Engineer: The surface in question is a patch of helices and loops, with acidic residues beside a tyrosine, histidines and lysines, on a co-chaperone DjlA N-terminal domain-containing protein from a Gammaproteobacteria bacterium.

The target is: MFERLKGVFAREQNSDVETESTTVPLAAAMLLLEVAWADHELEDRELEQVKVALESMYEIDQDQGSEIVDRARADHEKSTGVFPFTRLLNERLDRSERKVLLVHLWRVANFEGDKEHYEEHVIRKITDLLYLNHSDFIAAKREVQSNN

The starting 72-residue minibinder is: SNLSPEESERRRRKMFEHIKRFHGDDPQFYRNLIALLEASIAAGAPDLERRRATLAELQVEEPKVSARLAAQ

Co-folded model of the target and the binder:
Amino acid sequence: MFERLKGVFAREQNSDVETESTTVPLAAAMLLLEVAWADHELEDRELEQVKVALESMYEIDQDQGSEIVDRARADHEKSTGVFPFTRLLNERLDRSERKVLLVHLWRVANFEGDKEHYEEHVIRKITDLLYLNHSDFIAAKREVQSNN
Amino acid sequence: SNLSPEESERRRRKMFEHIKRFHGDDPQFYRNLIALLEASIAAGAPDLERRRATLAELQVEEPKVSARLAAQ
């Protein structure tokens, strides 16, 4: 067992006192909600899609997913931008993991009814802030459209 | 897709207030959305009066966002 290596990261991660409760799943939930929130009020279906995305990406169960989504909904009502969350994700995730998140952003998007391009524009903004390129943006979109 | 006029206007206002709150530090987001609305209006998209109202609100708000950013 390499307990020494595991213990070090848990205590001294680069987190401010104010943001110590912010985690990778919470930051991802904030971005997923921004896309799913678009021009609708969130309904149980959209919330479930966000929970499923979190459970797919992270080692969390349904109760943990529900808690994270509830916290993210409350925080989203008070938030004034996506930058703190994309900053955290850039610090904690490698490029491959950020690309997986991008696929889930496309998956929770509901383009039925022509939402005035808002959702696509939000996803383009998040792609740029995650330091992903246009080919990543297009590849993730195509993956979601071809699979479902 | 054909909401009542009242429900459509309610959703438009909620979306605009959300944009002001969540993207209020990003003037380029406003400019891009303005360009998309201008293009859709020029192409003869439906709900012209509603689209023009949204466009006018974004055009008022974008300079305020730009000014706040320049002051910081």
């Amino acid at each position: 067992m390499f307990e020494r290596l595991k213990g070090v990261f848990a205590r001294e991660q680069n987190s401010d006192v104010e943001t110590e409760s912010t985690t990778v799943p919470l930051a991802a939930a904030m971005l997923l909600l921004e896309v799913a929130w678009a021009d609708h009020e969130l309904e149980d279906r959209e919330l479930e899609q966000v929970k499923v995305a979190l459970e797919s990406m992270y080692e969390i169960d349904q109760d943990q997913g529900s808690e994270i989504v509830d916290r993210a909904r409350a925080d989203h009502e008070k938030s004034t931008g996506v930058f703190p969350f994309t900053r955290l994700l850039n610090e904690r995730l490698d490029r491959s993991e950020r690309k997986v998140l991008l696929v889930h952003l496309w998956r929770v998007a509901n383009f039925e009814g022509d939402k005035e391009h808002y959702e696509e524009h939000v996803i383009r903004k998040i792609t740029d802030l995650l330091y992903l390129n246009h080919s990543d943006f297009i590849a993730a979109k195509r993956e979601v459209q071809s699979n479902n | 897709s054909n909401l009542s006029p009242e429900e459509s206007e309610r959703r438009r206002r909620k979306m605009f207030e959300h944009i002001k709150r969540f993207h209020g530090d990003d003037p380029q987001f406003y400019r891009n959305l303005i360009a998309l609305l201008e293009a859709s209006i020029a192409a003869g998209a439906p709900d012209l009066e509603r689209r023009r109202a949204t466009l006018a609100e974004l055009q008022v708000e974008e300079p305020k966002v730009s000014a706040r950013l320049a002051a910081q």

Analyst: Every structure and binding outcome here is predicted rather than measured.

Engineer: Which way does affinity move with H23V and L33K in the binder?

Analyst: Downward, by prediction. Binder loop residue His23 hydrogen-bonds to target Glu34 and Lys125, which valine's side chain cannot do, while Leu33 in helix 2 has no steady contact. The variant has no reliable pose, and neither swap can be blamed alone.

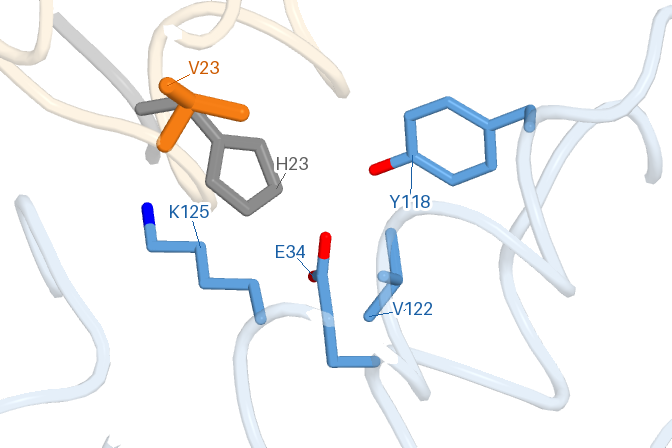
H23V is overlaid on the parent pose, old side chain gray and new orange, with target Glu34, Tyr118 and Lys125 in blue. Dashes in these pictures mark polar contacts in a single prediction; the text goes by what most predictions agree on, which may be fewer bonds.

Engineer: Do M15L and I19F, in helix 1, favour binding or disfavour it?

Analyst: They are predicted to disfavour it. Binder Met15 rests on target Asp39, and Ile19 on target Tyr118. A branched leucine or bulkier ring may fit poorly, but the new placement is uncertain.

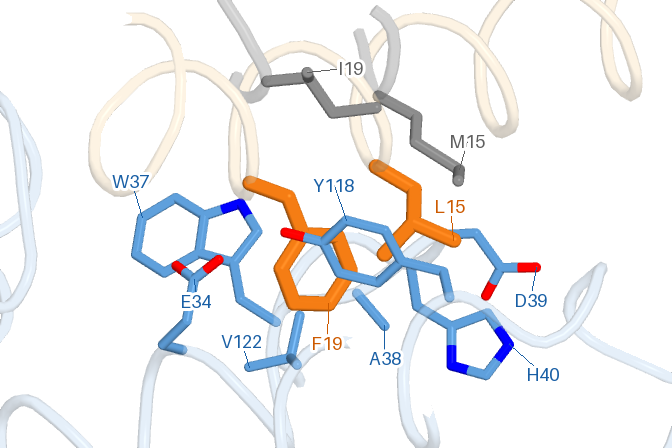
M15L and I19F are overlaid on the parent pose near target Asp39 and Tyr118.

Engineer: Is it true that F22V with N32E would leave binding unaffected?

Analyst: Yes, predicted binding is essentially unaffected. Binder Phe22, in helix 1, covers target Glu34, His76, Ser79, Gly81 and Val82, and Asn32, in helix 2, hydrogen-bonds to target His121. With no dependable pose for the variant, contacts cannot explain the tie.

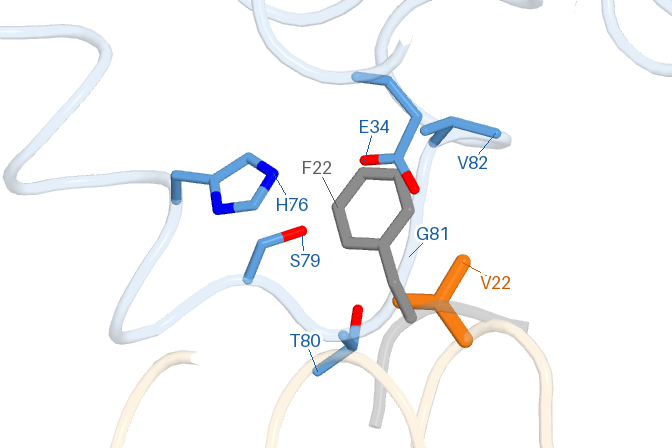
F22V is shown with target Glu34, His76 and Ser79 to Val82.

Engineer: Is H18R with F22I a gain-of-affinity pair?

Analyst: No, computed affinity is about unchanged. In helix 1, His18 hydrogen-bonds to target Glu34 and Tyr118; arginine instead forms a salt bridge with Glu34 and reaches target Trp37, His76 and Ser79. Binder Ile22 covers only target Ser79 to Gly81, so gains and losses may cancel.

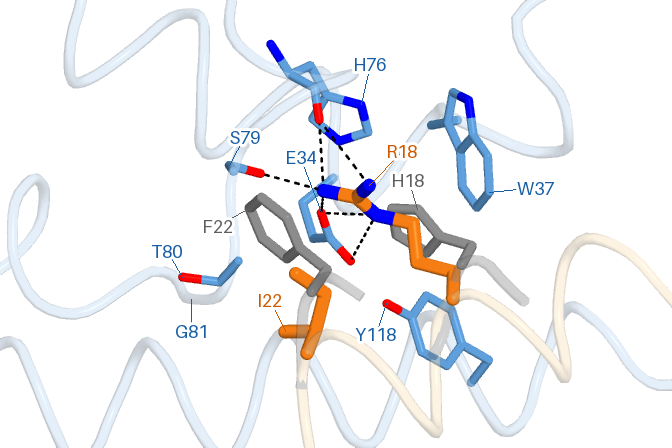
H18R and F22I appear with target Glu34, Trp37, His76 and Ser79.

Engineer: Would L37F, in helix 2, make the binder better?

Analyst: Probably, yes. Leucine has no consistent partner, whereas phenylalanine lies against target Asp114 and His117, suggesting that the larger ring spans a gap. Binder His23 also gains packing on target Tyr118, and Phe29 on target Lys125. L37F joins the parent sequence.

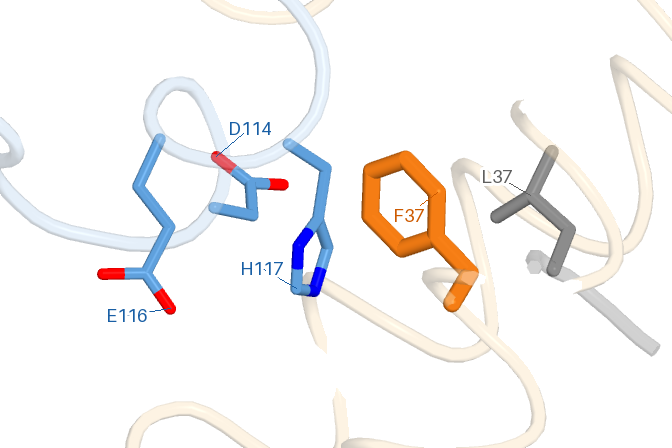
L37F is shown beside target Asp114, Glu116 and His117.

Engineer: Is binding gained or reduced with R21Y and F37T?

Analyst: Sharply reduced, in the prediction. Arg21, in binder helix 1, hydrogen-bonds to the target backbone at Glu77 and Ser79. Tyrosine may miss those bonds, and threonine may be too short to replace the Phe37 ring, but no trustworthy pose emerges.

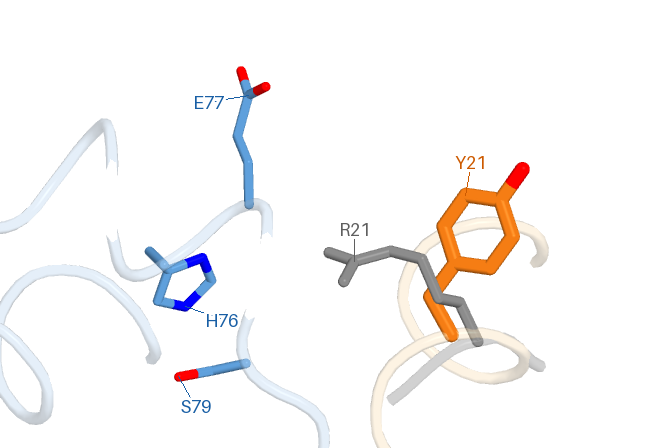
R21Y is overlaid on the parent pose near target His76, Glu77 and Ser79.

Engineer: Which way does affinity move with F22M and L36V?

Analyst: Strongly upward, as modelled. Binder Met22 keeps target Glu34 and Ser79 to Gly81 while releasing His76 and Val82. In helix 2, Val36 keeps target His117 and adds His121, which binder Leu33 now touches too, although His18 and Asn32 each lose a hydrogen bond. Flexible methionine and smaller valine may let the helices settle better. Both enter the parent sequence, their separate shares unknown.

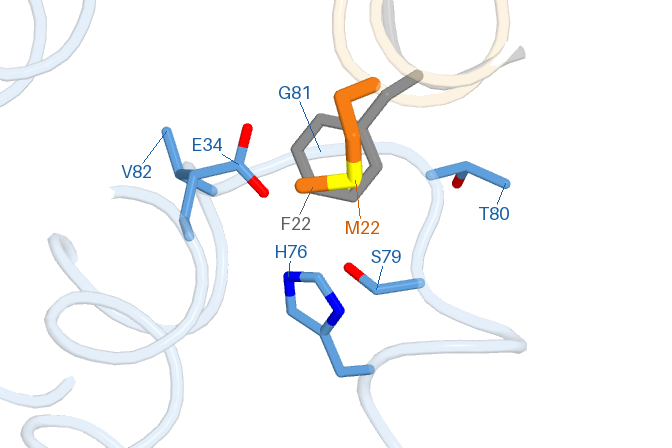
F22M appears with target Glu34, His76 and Ser79 to Val82.

Engineer: Does R11A, in helix 1, favour binding or disfavour it?

Analyst: It heavily disfavours predicted binding. In the parent sequence, Arg11 forms a salt bridge with target Asp39 and leans on target Glu41. Alanine offers that acidic loop neither charge nor reach, which may be why the variant finds no clear pose.

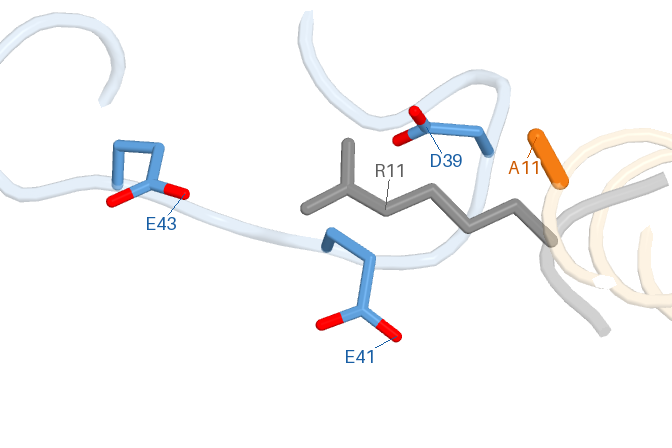
R11A is overlaid on the parent pose near target Asp39, Glu41 and Glu43.

Engineer: Is it true that H23L would leave binding unaffected?

Analyst: No, binding is expected to drop steeply. Binder His23 both packs against and hydrogen-bonds to target Tyr118 and Lys125. As with the earlier valine, the pose becomes uncertain, suggesting that hydrophobic bulk cannot replace this polar ring.

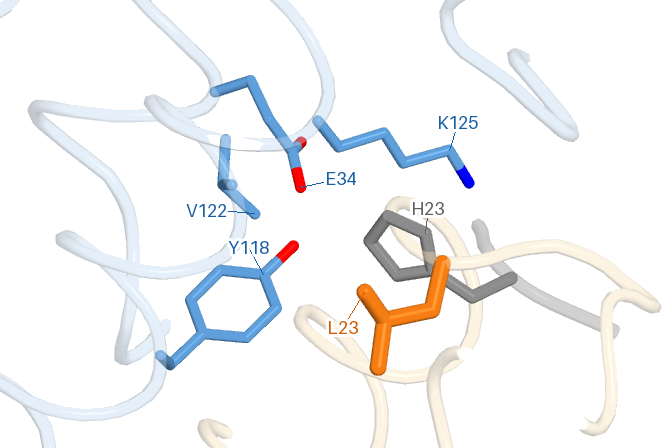
H23L is overlaid on the parent pose near target Glu34, Tyr118 and Lys125.

Engineer: Is M22V with R50E a gain-of-affinity pair?

Analyst: No, it greatly reduces computed affinity. Of methionine's contacts, Val22 retains only target Gly81. In binder helix 3, Arg50 has a salt bridge with target Asp114, which the like-charged glutamate loses. Either loss could dominate.

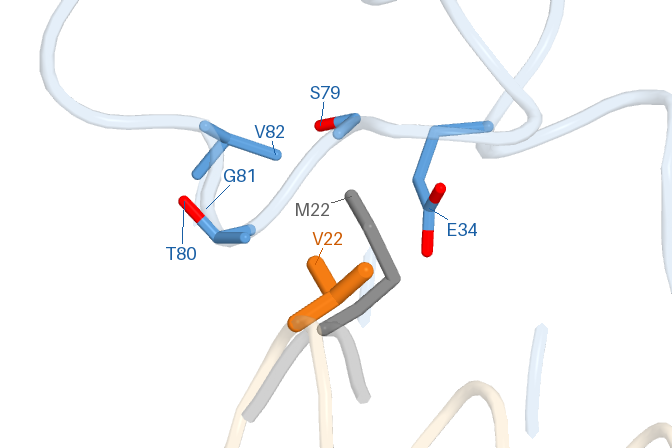
M22V is shown with target Glu34 and Ser79 to Val82.

Engineer: Would P27R, in helix 2, make the binder better?

Analyst: Probably not; it looks worse. Neither side chain steadily touches the target. Binder Met15 leaves target Lys115 and His23 gains a hydrogen bond to target Glu34, which hardly explains the result. Proline may help start the helix.

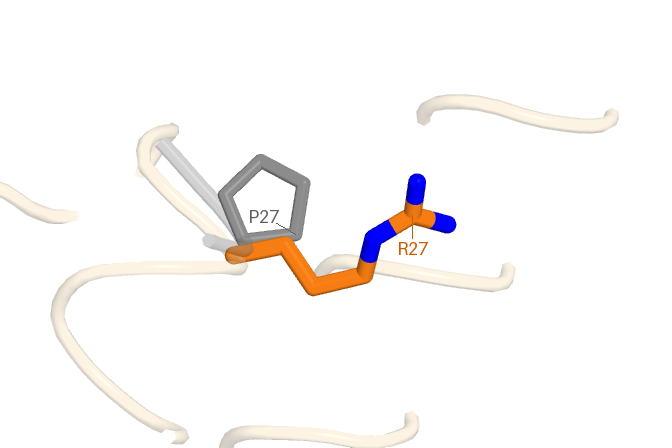
P27R is shown with no target residue near enough to draw.

Engineer: Is binding gained or reduced with F29I, in helix 2?

Analyst: Greatly reduced, by prediction. Binder Phe29 spans target Tyr118, His121, Val122 and Lys125, but isoleucine reaches only the first two. Binder Leu33 and Val36 also lose His121. Despite some new contacts elsewhere, this patch seems to need the broad ring.

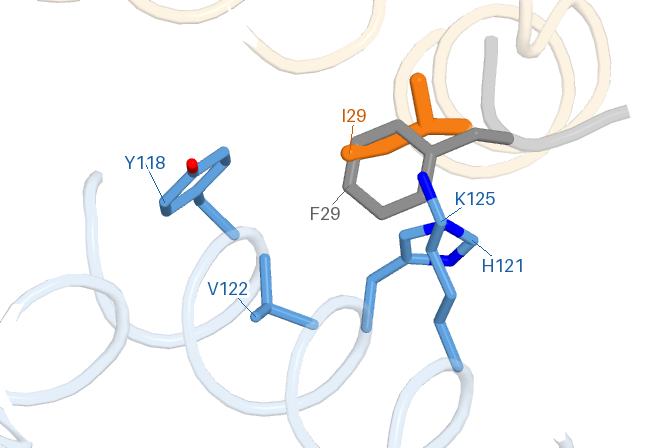
F29I appears with target Tyr118, His121, Val122 and Lys125.

Engineer: Which way does affinity move with S40N, in helix 2?

Analyst: Downward, as computed. Binder Ser40 only grazes target His117, while asparagine packs against it and adds a hydrogen bond. Those contacts do not explain the decline.

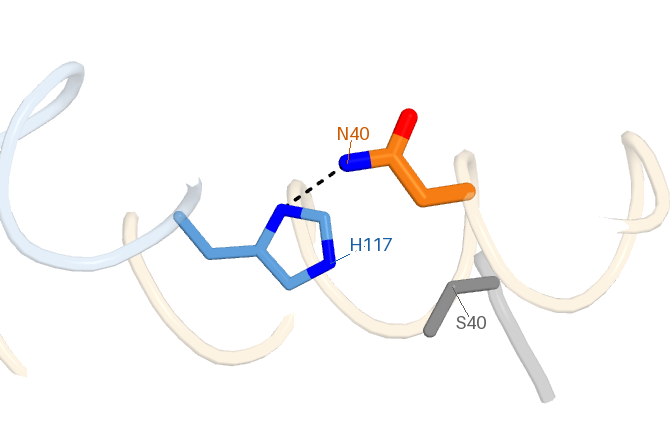
S40N is shown beside target His117.

Engineer: Does S40T favour binding or disfavour it?

Analyst: It disfavours modelled binding. Threonine makes fuller contact with target His117, while binder Met15 loses target Lys115. Since both larger residues fare worse, room here may be limited.

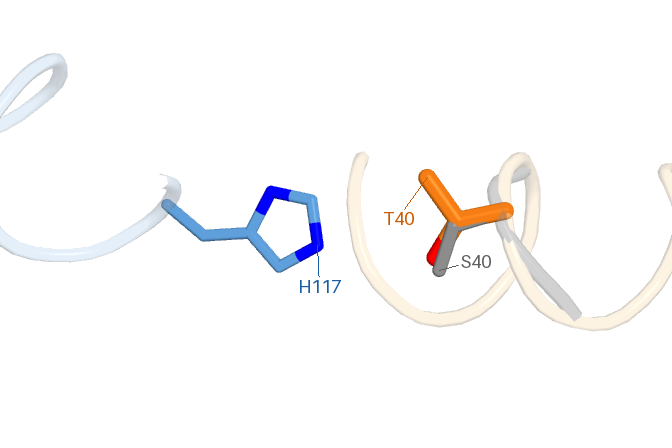
S40T is shown beside target His117.

Engineer: Is it true that M22I with V36M would leave binding unaffected?

Analyst: No, predicted binding drops. Binder Ile22 loses target Gly81. Met36 keeps valine's partners and adds target Glu120, but binder Leu33 loses target His121, and His18 loses target Tyr118. Branching at 22 or bulk at 36 could be responsible.

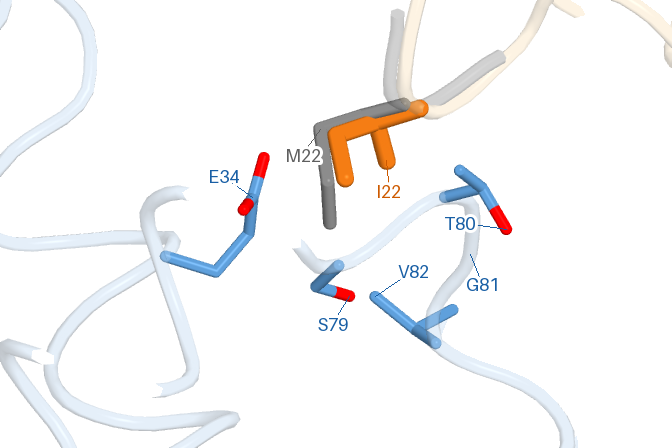
M22I appears with target Glu34 and Ser79 to Val82.

Engineer: Is M22H a gain-of-affinity swap?

Analyst: No, it sharply reduces expected affinity. Histidine hydrogen-bonds to target Glu34 and the Ser79 backbone but gives up Thr80 and Gly81, and neighbouring binder His23 loses target Tyr118. Flexible nonpolar packing seems to suit this loop better than extra hydrogen bonds.

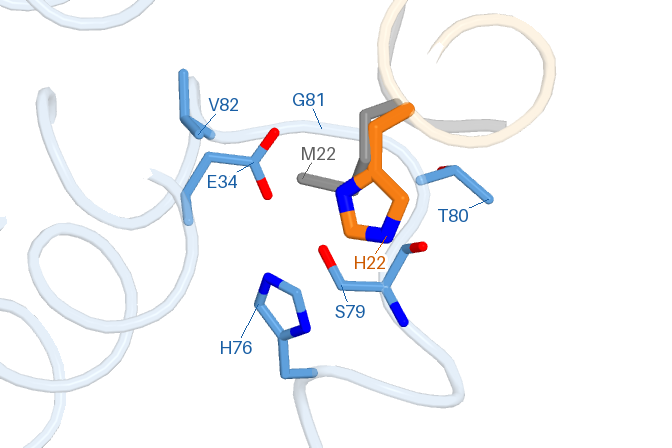
M22H is shown with target Glu34, His76 and Ser79 to Val82.

Engineer: Would V36S make the binder better?

Analyst: Probably, yes. Serine still touches target His117 and replaces valine's packing on target His121 with a hydrogen bond, though binder Leu33 loses His121. A small hydroxyl plausibly suits these two polar rings. V36S joins the parent sequence.

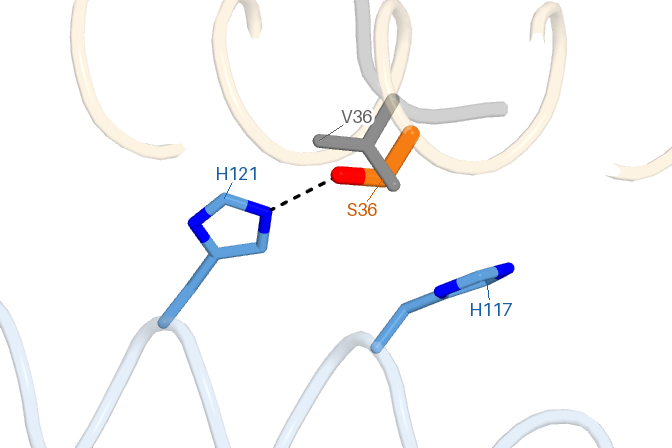
V36S appears with target His117 and His121.

Engineer: Which design is best overall?

Analyst: The one carrying F22M, L36S and L37F relative to the start. It is predicted to bind far better than the start, with a confidently modelled interface.

Its sequence is: SNLSPEESERRRRKMFEHIKRMHGDDPQFYRNLIASFEASIAAGAPDLERRRATLAELQVEEPKVSARLAAQ

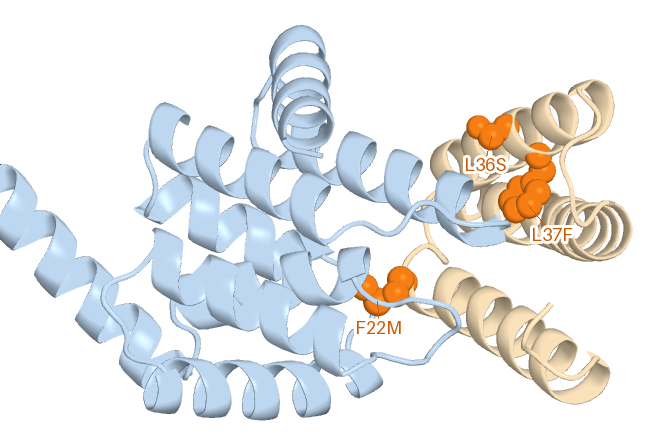
The whole complex shows the target in pale blue and the binder in pale orange, with side chains changed from the start as orange spheres.

Engineer: What does this target want from a binder?

Analyst: The predictions favour aromatic rings on binder helix 2: Phe29 across target Tyr118, His121, Val122 and Lys125, and Phe37 against target Asp114 and His117. Beside the target histidines, they prefer small serines at binder positions 36 and 40. They also favour flexible Met22 along the target's Ser79 to Gly81 loop, polar His23 bonding to target Tyr118 and Lys125, and positive Arg11 facing target Asp39 and Glu41. Binder Arg21 and Arg50 look useful, though the evidence comes from paired swaps.

They disfavour aliphatic residues at binder position 23, histidine at 22, smaller side chains at 11, 29 or 37, larger ones at 40, and arginine in place of Pro27. An added contact alone does not guarantee better predicted binding.